Shaping a nanobody against a DUF7344 protein

Our starting design was a nanobody of 118 residues, modelled against a largely helical patch of a DUF7344 domain-containing protein from Natronococcus. Nothing was measured in a lab: both the structures and the effect of each change were computed. Numbering runs sequentially along each chain, not by an antibody scheme.

The starting nanobody: QVQLQESGGGLVQAGGSLRLSCAASGSISRDDLIGWYRQAPGKEREFVAAIIRGNFKAYADSVKGRFTISRDNAKNTVYLQMNSLKPEDTAVYYCAVMNPETKEYDYWGQGTQVTVSS

The target: MSWAKGNKSRQKIESACKLDEALTLFSNNLRRQLLESLSKNTTEKTEAVALEDIEWKTEYTESVLLELHHTHLPKLSTVGYIEWEEEAGEVRRGPNFDEIEPLTVLVDEHRDKLPGSPS

The two are predicted to dock like this:
């Protein structure tokens, strides 16, 4: 039942860093849409989603394609929130997806109270 | 350093199909964005479709479900399959390669005319 003093302090520091990282990666609309799609449309880590099948809330133009390919997918993959199959144009939940998924659930549950509510 | 040549344009009746090709000479990376644009008389050039690698694709809303972009890296060629053509699709179609660093299209083809009659 007791925790070592050093372990508790390290866990608090690591948890704060993980939350800061999750909030940082969550601060972009395209990254949020991707993470929401994975949270809602997959139940297993092996289940992939094709990027072109995502219901993007913005027009899926060449600009969005470029941002996803060169910026957002690499960022999310590096921190382990997604696994990106570049040749297939598919993504799946990464090993650290559980660290950011609660933010997607929280936003979805309170969508009506947030800026940019759907009509 | 890269030259692009479109082909496959022509006259077709509404509801018909055409397949455009864009052959590239020179070095292009599979990570380069290759796109199709079109320009109708008196209108600004507009985005049609784009592809990175082989399966990372985007389409303008006006053509989604009717047009399919594909790429043959071995032949250095990009294709645009255009089905269910409408008179509103009448335009000169251009392919282009975007420089990922500047996010500007550095290389454009000469264009191929597509005319859809009612």
């Amino acid at each position: 039942m007791s925790w070592a003093k050093g372990n508790k302090s390290r866990q608090k520091i690591e948890s704060a860093c993980k939350l800061d990282e999750a909030l940082t990666l969550f601060s972009n609309n395209l990254r949020r849409q991707l993470l929401e799609s994975l949270s809602k449309n997959t139940t297993e880590k092996t289940e992939a989603v094709a990027l072109e099948d995502i219901e993007w809330k913005t027009e899926y133009t060449e600009s969005v394609l470029l941002e996803l390919h060169h910026t957002h997918l690499p960022k999310l993959s590096t921190v382990g929130y997604i696994e990106w199959e570049e040749e297939a144009g598919e993504v799946r939940r990464g090993p650290n997806f559980d660290e950011i998924e609660p933010l997607t659930v929280l936003v979805d549950e309170h969508r009506d109270k947030l800026p940019g509510s759907p009509s | 350093q890269v030259q692009l040549q479109e082909s496959g344009g022509g006259l077709v009746q509404a509801g018909g199909s055409l397949r455009l090709s864009c052959a590239a000479s020179g070095s292009i990376s599979r990570d380069d964005l290759i796109g199709w644009y079109r320009q109708a008389p008196g209108k600004e050039r507009e985005f049609v479709a784009a592809i990175i690698r082989g399966n990372f694709k985007a389409y303008a809303d006006s053509v989604k479900g009717r047009f399919t972009i594909s790429r043959d890296n071995a032949k250095n060629t990009v294709y645009l399959q255009m089905n269910s053509l409408k008179p509103e699709d009448t335009a000169v179609y251009y392919c282009a390669v975007m420089n990922p660093e500047t996010k500007e299209y550095d290389y454009w083809g000469q264009g191929t005319q597509v005319t859809v009659s009612s």

The binder's CDR2 sat in the middle, with Phe56 among the target's Leu51, Leu65, Leu68, His69 and Leu73. To one side, the binder's Arg30 and Arg53 formed salt bridges with target Glu87. To the other, its framework residues Tyr37 and Phe47 met target Glu62, while CDR3 lay against Leu66 and His70. Each design was built on the best so far, which we'll call the template.

We began with I52V+F56L. Binder Ile52 rested on the target's Leu65 and His69, and Phe56 occupied that leucine cluster. The variant was predicted to bind no differently from the template, which stayed. Val52 kept both partners, while Leu56 no longer reached Leu68 or Leu73, and binder Asp31 gained a hydrogen bond to His69. Smaller hydrophobic side chains seemed tolerable here.

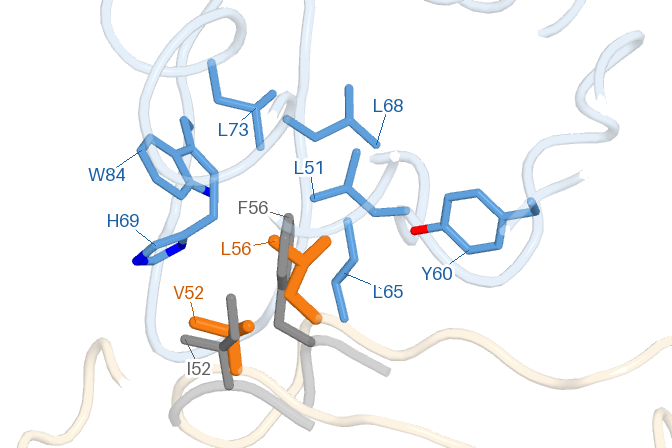
I52V+F56L, with old side chains gray, new ones orange, and target residues, including Leu51, Leu65 and His69, blue. Here and below, any dashes link polar atoms that lie close in one sampled model; the description keeps to bonds found in a majority of the models.

Next came F56R+K57R, replacing the same ring and the binder's Lys57, which only grazed target Glu52, Tyr60 and Leu65. Given these changes, the variant was expected to fall short of the template in binding. No reliable pose emerged, though placing a charge among leucines was a plausible cost.

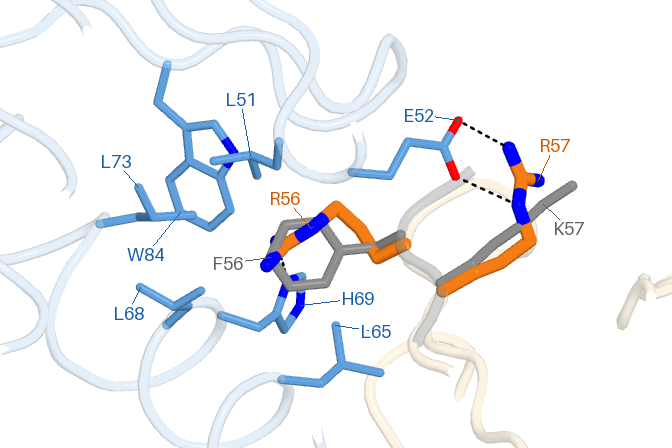
F56R+K57R with the target's Leu51, Glu52, Leu65 and Leu73.

P100I+Y105W took us to CDR3, where Pro100 leaned on target His70 and Tyr105 brushed target Glu62. With both changes present, the binder's hold was predicted to loosen. Its placement was uncertain, so contacts could not explain why.

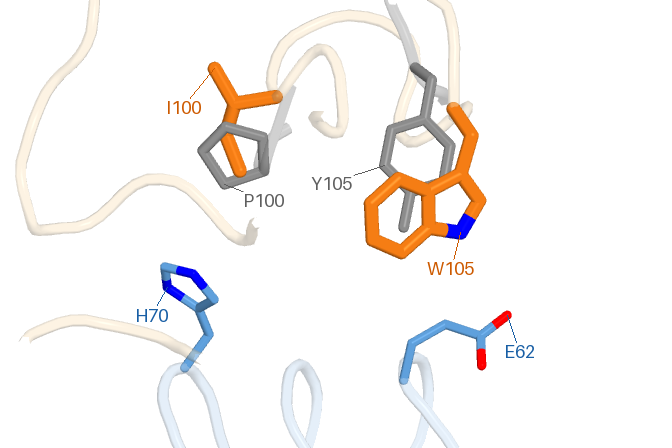
P100I+Y105W with the target's Glu62 and His70.

In N55G+F56M, the binder gave up Asn55, which hydrogen-bonded to the backbone of target Glu87, and the ring in the leucine cluster. The computed call was that binding went up, and this became the template. Gly55 bonded to Glu87 backbone to backbone, and Met56 kept most of the ring's partners while reaching target Trp84 and Gly89. Glycine's freedom and methionine's flexibility may have let the loop settle, though neither change was tested alone.

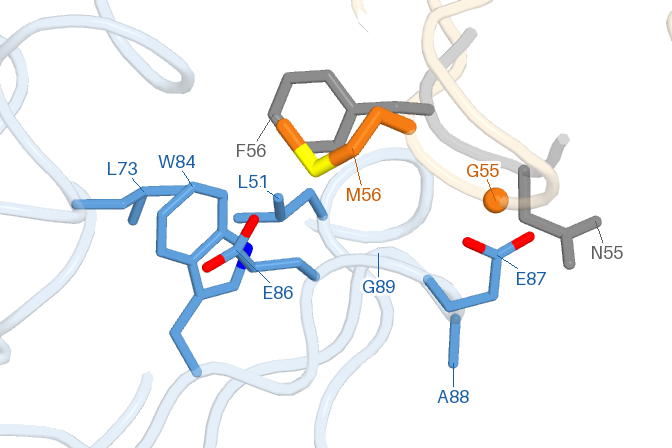
N55G+F56M with the target's Leu51, Leu73, Trp84 and Glu87.

D31S+I52Y changed the binder's Asp31, then in faint contact with target His69, and Ile52, which lay on Leu65 and His69. On evaluation, this design was predicted to bind more weakly than the template. Ser31 found no steady partner, and although Tyr52 touched the same residues, the pose shifted and binder Gly55 lost its backbone bond. The larger ring may have displaced the loop.

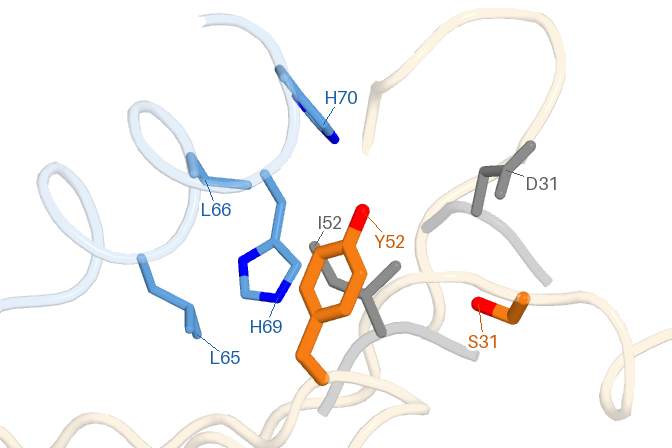
D31S+I52Y with the target's Leu65, Leu66, His69 and His70.

Then came G54I+M98I. The backbone of binder Gly54 hydrogen-bonded to target Glu87, and Met98 sat against target Leu66. This variant was modelled as binding about as well as the template, and was not kept. Ile54 rested on Glu87, Ile98 only skimmed Glu62 and Leu66, and binder Tyr105 gained a hydrogen bond to Glu62. Small gains and losses perhaps cancelled.

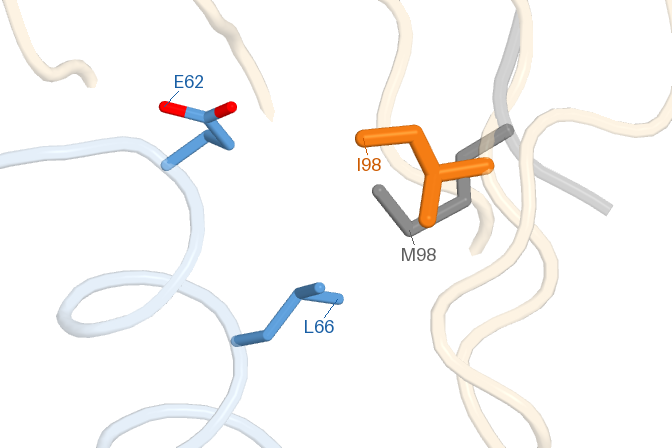
M98I with the target's Glu62 and Leu66.

G55S+M98Y replaced the binder glycine bonded to target Glu87 and the methionine on target Leu66. Given this pair, binding was expected to fall below the template's. Tyr98 stayed on Leu66, and Ser55 hydrogen-bonded to the target backbone at Glu86, Glu87 and Gly89, but binder Arg53, Met56 and Lys57 each lost some packing. Extra hydrogen bonds apparently did not repay a poorer fit nearby.

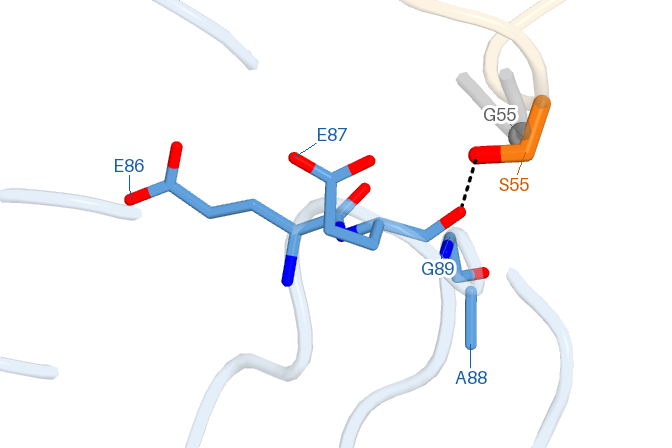
G55S with the target's Glu86, Glu87, Ala88 and Gly89.

A58Y+Y105G enlarged the binder's Ala58, which touched target Tyr60 and Leu65, and removed the ring that brushed target Glu62. With these in place, the predicted hold loosened greatly. There was no dependable pose to inspect. Tyrosine might have crowded position 58, or glycine might have unsettled CDR3.

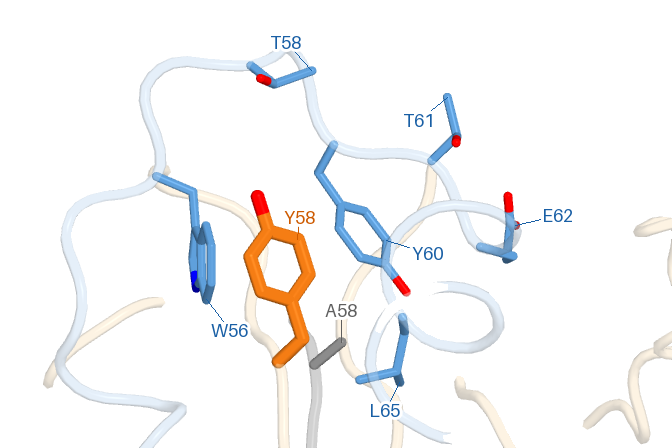
A58Y with the target's Tyr60, Thr61, Glu62 and Leu65.

R53Y+K57S removed two positive charges from the binder. Arg53 formed salt bridges with target Glu86 and Glu87, while Lys57 now lay against target Glu52 and made a backbone hydrogen bond to Tyr60. The call here was that predicted binding went down. Tyr53 still touched both glutamates, but Ser57 hardly met the target, Gly55 lost its backbone bond, and Met56 left target Trp84 and Gly89. The loop as a whole was probably less well seated.

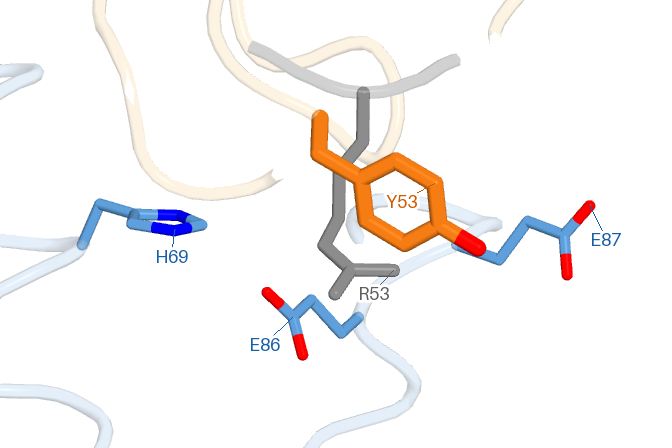
R53Y with the target's His69, Glu86 and Glu87.

I52V+G55S recombined two earlier changes, at the binder isoleucine on target Leu65 and His69 and the glycine on target Glu87. Once evaluated, it was computed to bind more weakly than the template. Val52 kept its partners, and Ser55 again made its hydrogen bonds while Met56 and Lys57 lost contacts. Since valine had appeared in a neutral design, serine was the likelier cause.

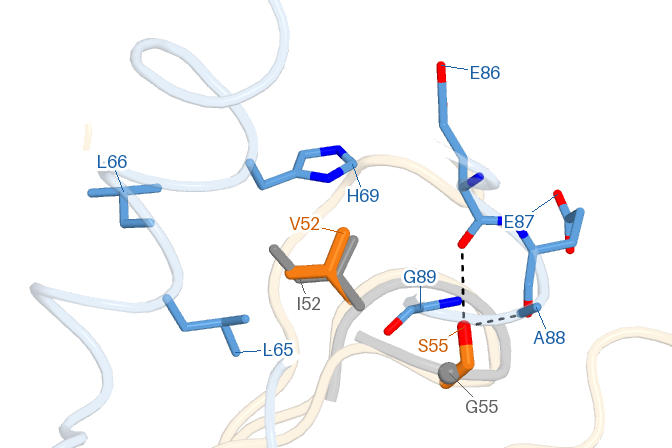
I52V+G55S with the target's Leu65, His69, Glu87 and Gly89.

R53N+A58L changed the binder arginine that bridged to target Glu86 and Glu87, and the alanine beside target Tyr60 and Leu65. This variant was predicted to be a stronger binder than the template, and took its place. Leu58 spread across the target's Tyr60, Thr61 and Glu62, Asn53 rested on Glu87, and binder Asp31 gained hydrogen bonds to His69 and His70. So the salt bridges from position 53 were dispensable in this setting, and leucine may have filled space that alanine left open.

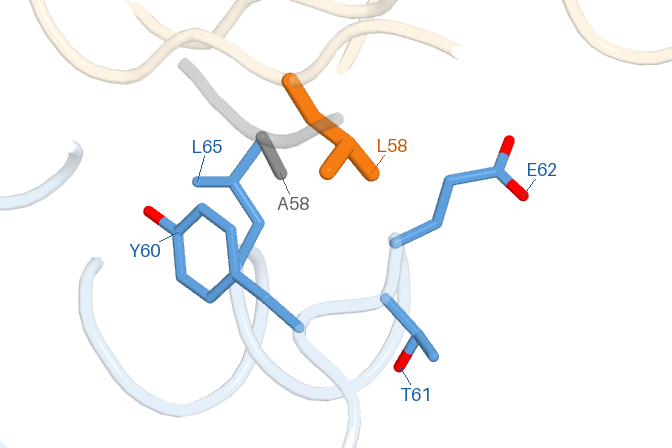
A58L with the target's Tyr60, Thr61, Glu62 and Leu65.

In L33Y+K57M, the outgoing binder residues were Leu33, nestled against target Glu62, Leu65 and Leu66, and Lys57, once more in only light contact. Given these changes, the variant was expected to fall far short of the template in binding. Tyr33 kept those partners and added a hydrogen bond to Glu62, while Met57 remained peripheral. Binder Asp31, Ile52 and Met98 each lost a contact, suggesting that the ring disturbed its neighbours.

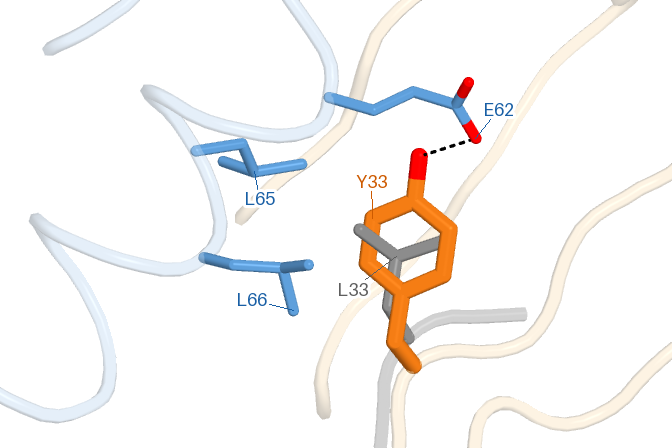
L33Y with the target's Glu62, Leu65 and Leu66.

K57Y+P100K altered two lightly engaged binder residues, Lys57 near target Glu52, Tyr60 and Leu65, and Pro100, now grazing target Leu66. With both present, the modelled hold tightened, and this became the template. Tyr57 lay against Glu52 and hydrogen-bonded to it, and Lys100 reached target His70. Either could have helped, since both turned marginal contacts into definite ones.

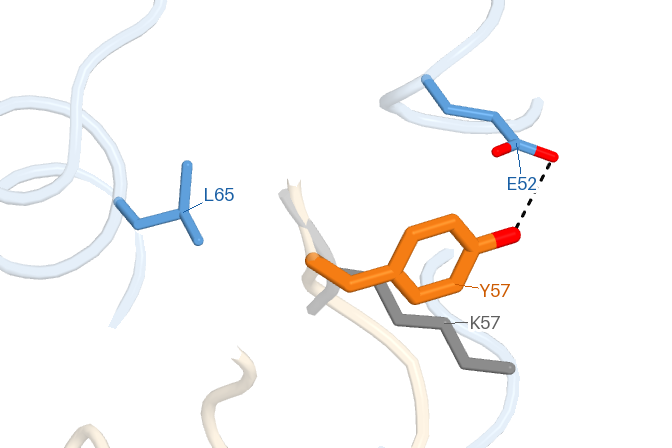
K57Y with the target's Glu52 and Leu65.

We then had R30N+K103V. Binder Arg30 paired with target Glu87, and in this template Lys103 touched target Ser63 and formed a salt bridge with Glu67. The computed call was that binding went sharply down. The variant could not be placed with confidence, but losing charge pairs on an acidic surface was a likely reason.

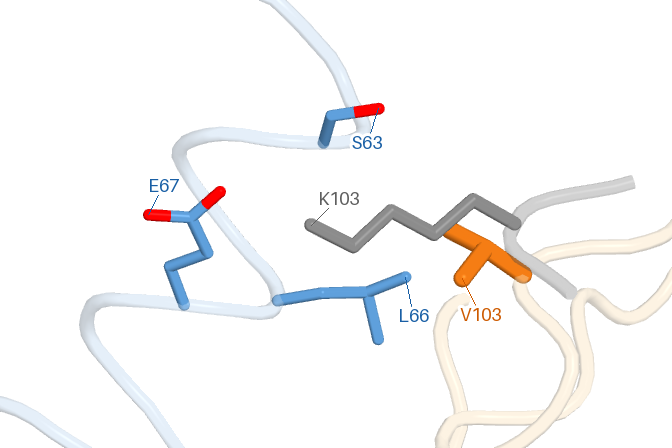
K103V laid onto the earlier design's pose, with the target's Ser63, Leu66 and Glu67.

G55H+Y57F replaced the binder glycine on target Glu87 and removed the hydroxyl from the tyrosine bonded to target Glu52. On evaluation, this design was predicted to bind far more weakly than the template. His55 bonded to the Glu87 backbone and touched target Ala88 and Gly89, while Phe57 kept its packing without the hydrogen bond. Bulk at 55 and the missing hydroxyl could each have contributed.

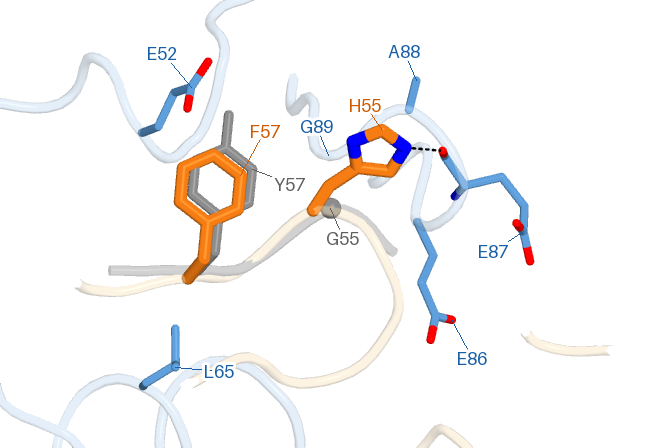
G55H+Y57F with the target's Glu52, Glu87, Ala88 and Gly89.

L33T+Y57N put smaller, polar residues in place of the binder leucine on target Glu62, Leu65 and Leu66 and the tyrosine on target Glu52. The variant was modelled as a much weaker binder than the template. With no trustworthy pose, we could only suspect that the shorter side chains left both patches poorly covered.

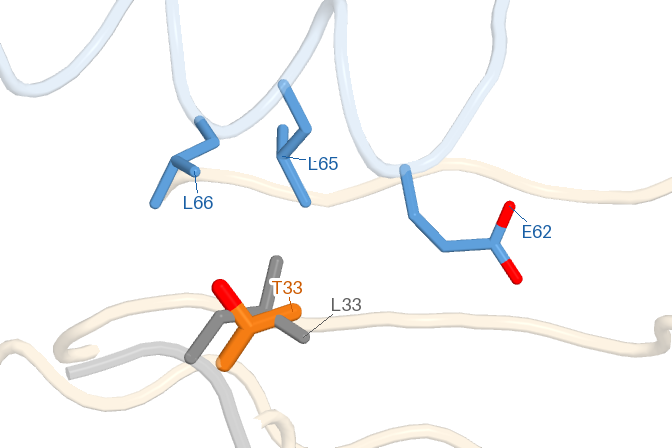
L33T with the target's Glu62, Leu65 and Leu66.

R30F+L33R moved a charge within CDR1, taking away the arginine paired with target Glu87 and putting one where leucine met target Glu62, Leu65 and Leu66. Given this exchange, binding was expected to fall far below the template's. Again the pose was unresolved. The salt bridge from position 30 could no longer form, and arginine probably suited the target's leucines badly.

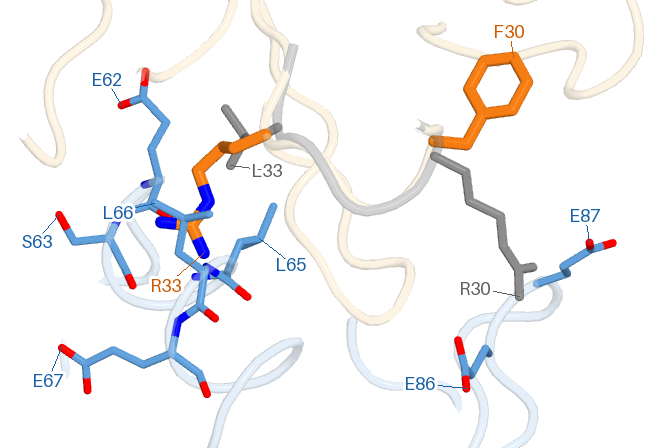
R30F+L33R laid onto the earlier design's pose, with the target's Glu62, Leu65, Leu66 and Glu87.

I52Y+Y57R changed the binder isoleucine on target Leu65 and His69, and the tyrosine on target Glu52. With these present, the hold was predicted to loosen. Yet Arg57 made a salt bridge with Glu52, and Tyr52 reached target Leu66 and hydrogen-bonded to His70. Binder Asp31, however, lost its bonds to both histidines, so a ring at 52 may again have come at its neighbours' expense.

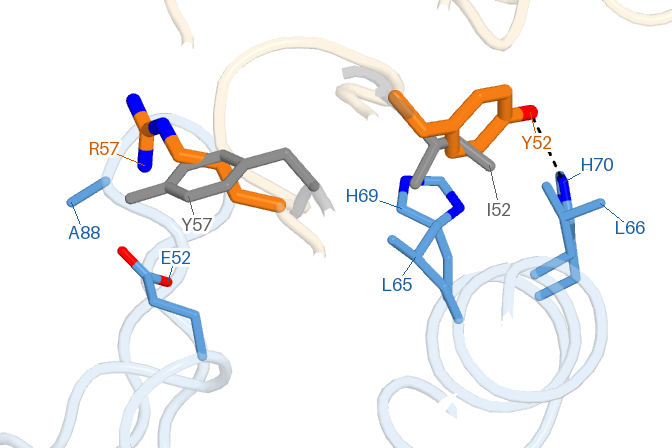
I52Y+Y57R with the target's Glu52, Leu66, His69 and His70.

G55Y+Y105F replaced the binder glycine bonded to target Glu87, along with Tyr105, which by now lay against target Glu62 and hydrogen-bonded to it. The call was that predicted binding went steeply down. Both new rings touched the same partners without the hydrogen bonds, and binder Arg30 lost its salt bridge. Bulk at 55 may have disrupted the arrangement around Glu87, though the lost hydroxyl at 105 could also have mattered.

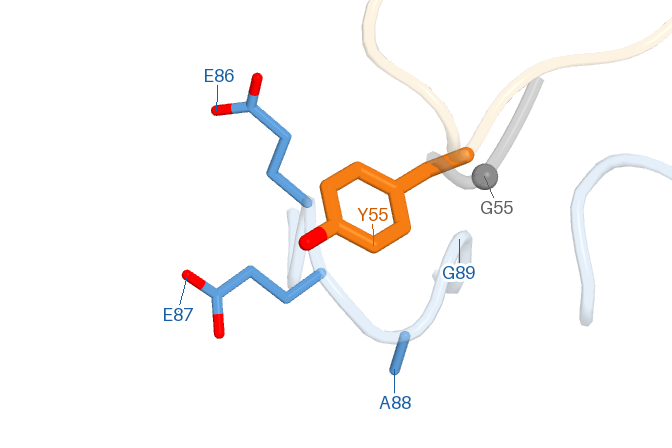
G55Y with the target's Glu86, Glu87, Ala88 and Gly89.

The best design overall therefore carried R53N+N55G+F56M+K57Y+A58L+P100K. It was predicted to bind far better than the start, with moderate confidence in the modelled interface.

Its sequence: QVQLQESGGGLVQAGGSLRLSCAASGSISRDDLIGWYRQAPGKEREFVAAIINGGMYLYADSVKGRFTISRDNAKNTVYLQMNSLKPEDTAVYYCAVMNKETKEYDYWGQGTQVTVSS

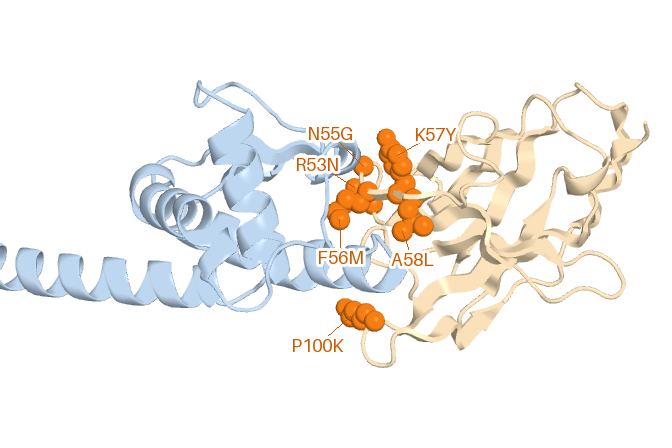
The whole final complex, with the target pale blue, the binder pale orange, and side chains that differ from the start as orange spheres.

So what did this target want from a binder? The predictions favored a hydrophobic centre of moderately sized side chains: binder Leu33 and Ile52 around target Leu65, Met56 in the leucine cluster, and Leu58 along target Tyr60 to Glu62. Beside that centre they favored glycine at binder position 55, bonded backbone to backbone with target Glu87. Around the rim they favored partners for the target's glutamates, namely binder Arg30 for Glu87, Tyr57 for Glu52, Lys103 for Glu67, and Tyr37 and Tyr105 for Glu62, with Lys100 against target His70.

Because changes always came in pairs, these preferences remained inferences. Still, the predictions went against every design that replaced the binder's Gly55, Leu33, Arg30 or Tyr105, and against those with tyrosine at 52 or 58 or arginine at 56. They also argued against adding a hydrogen bond or salt bridge at the price of the neighbours' existing contacts.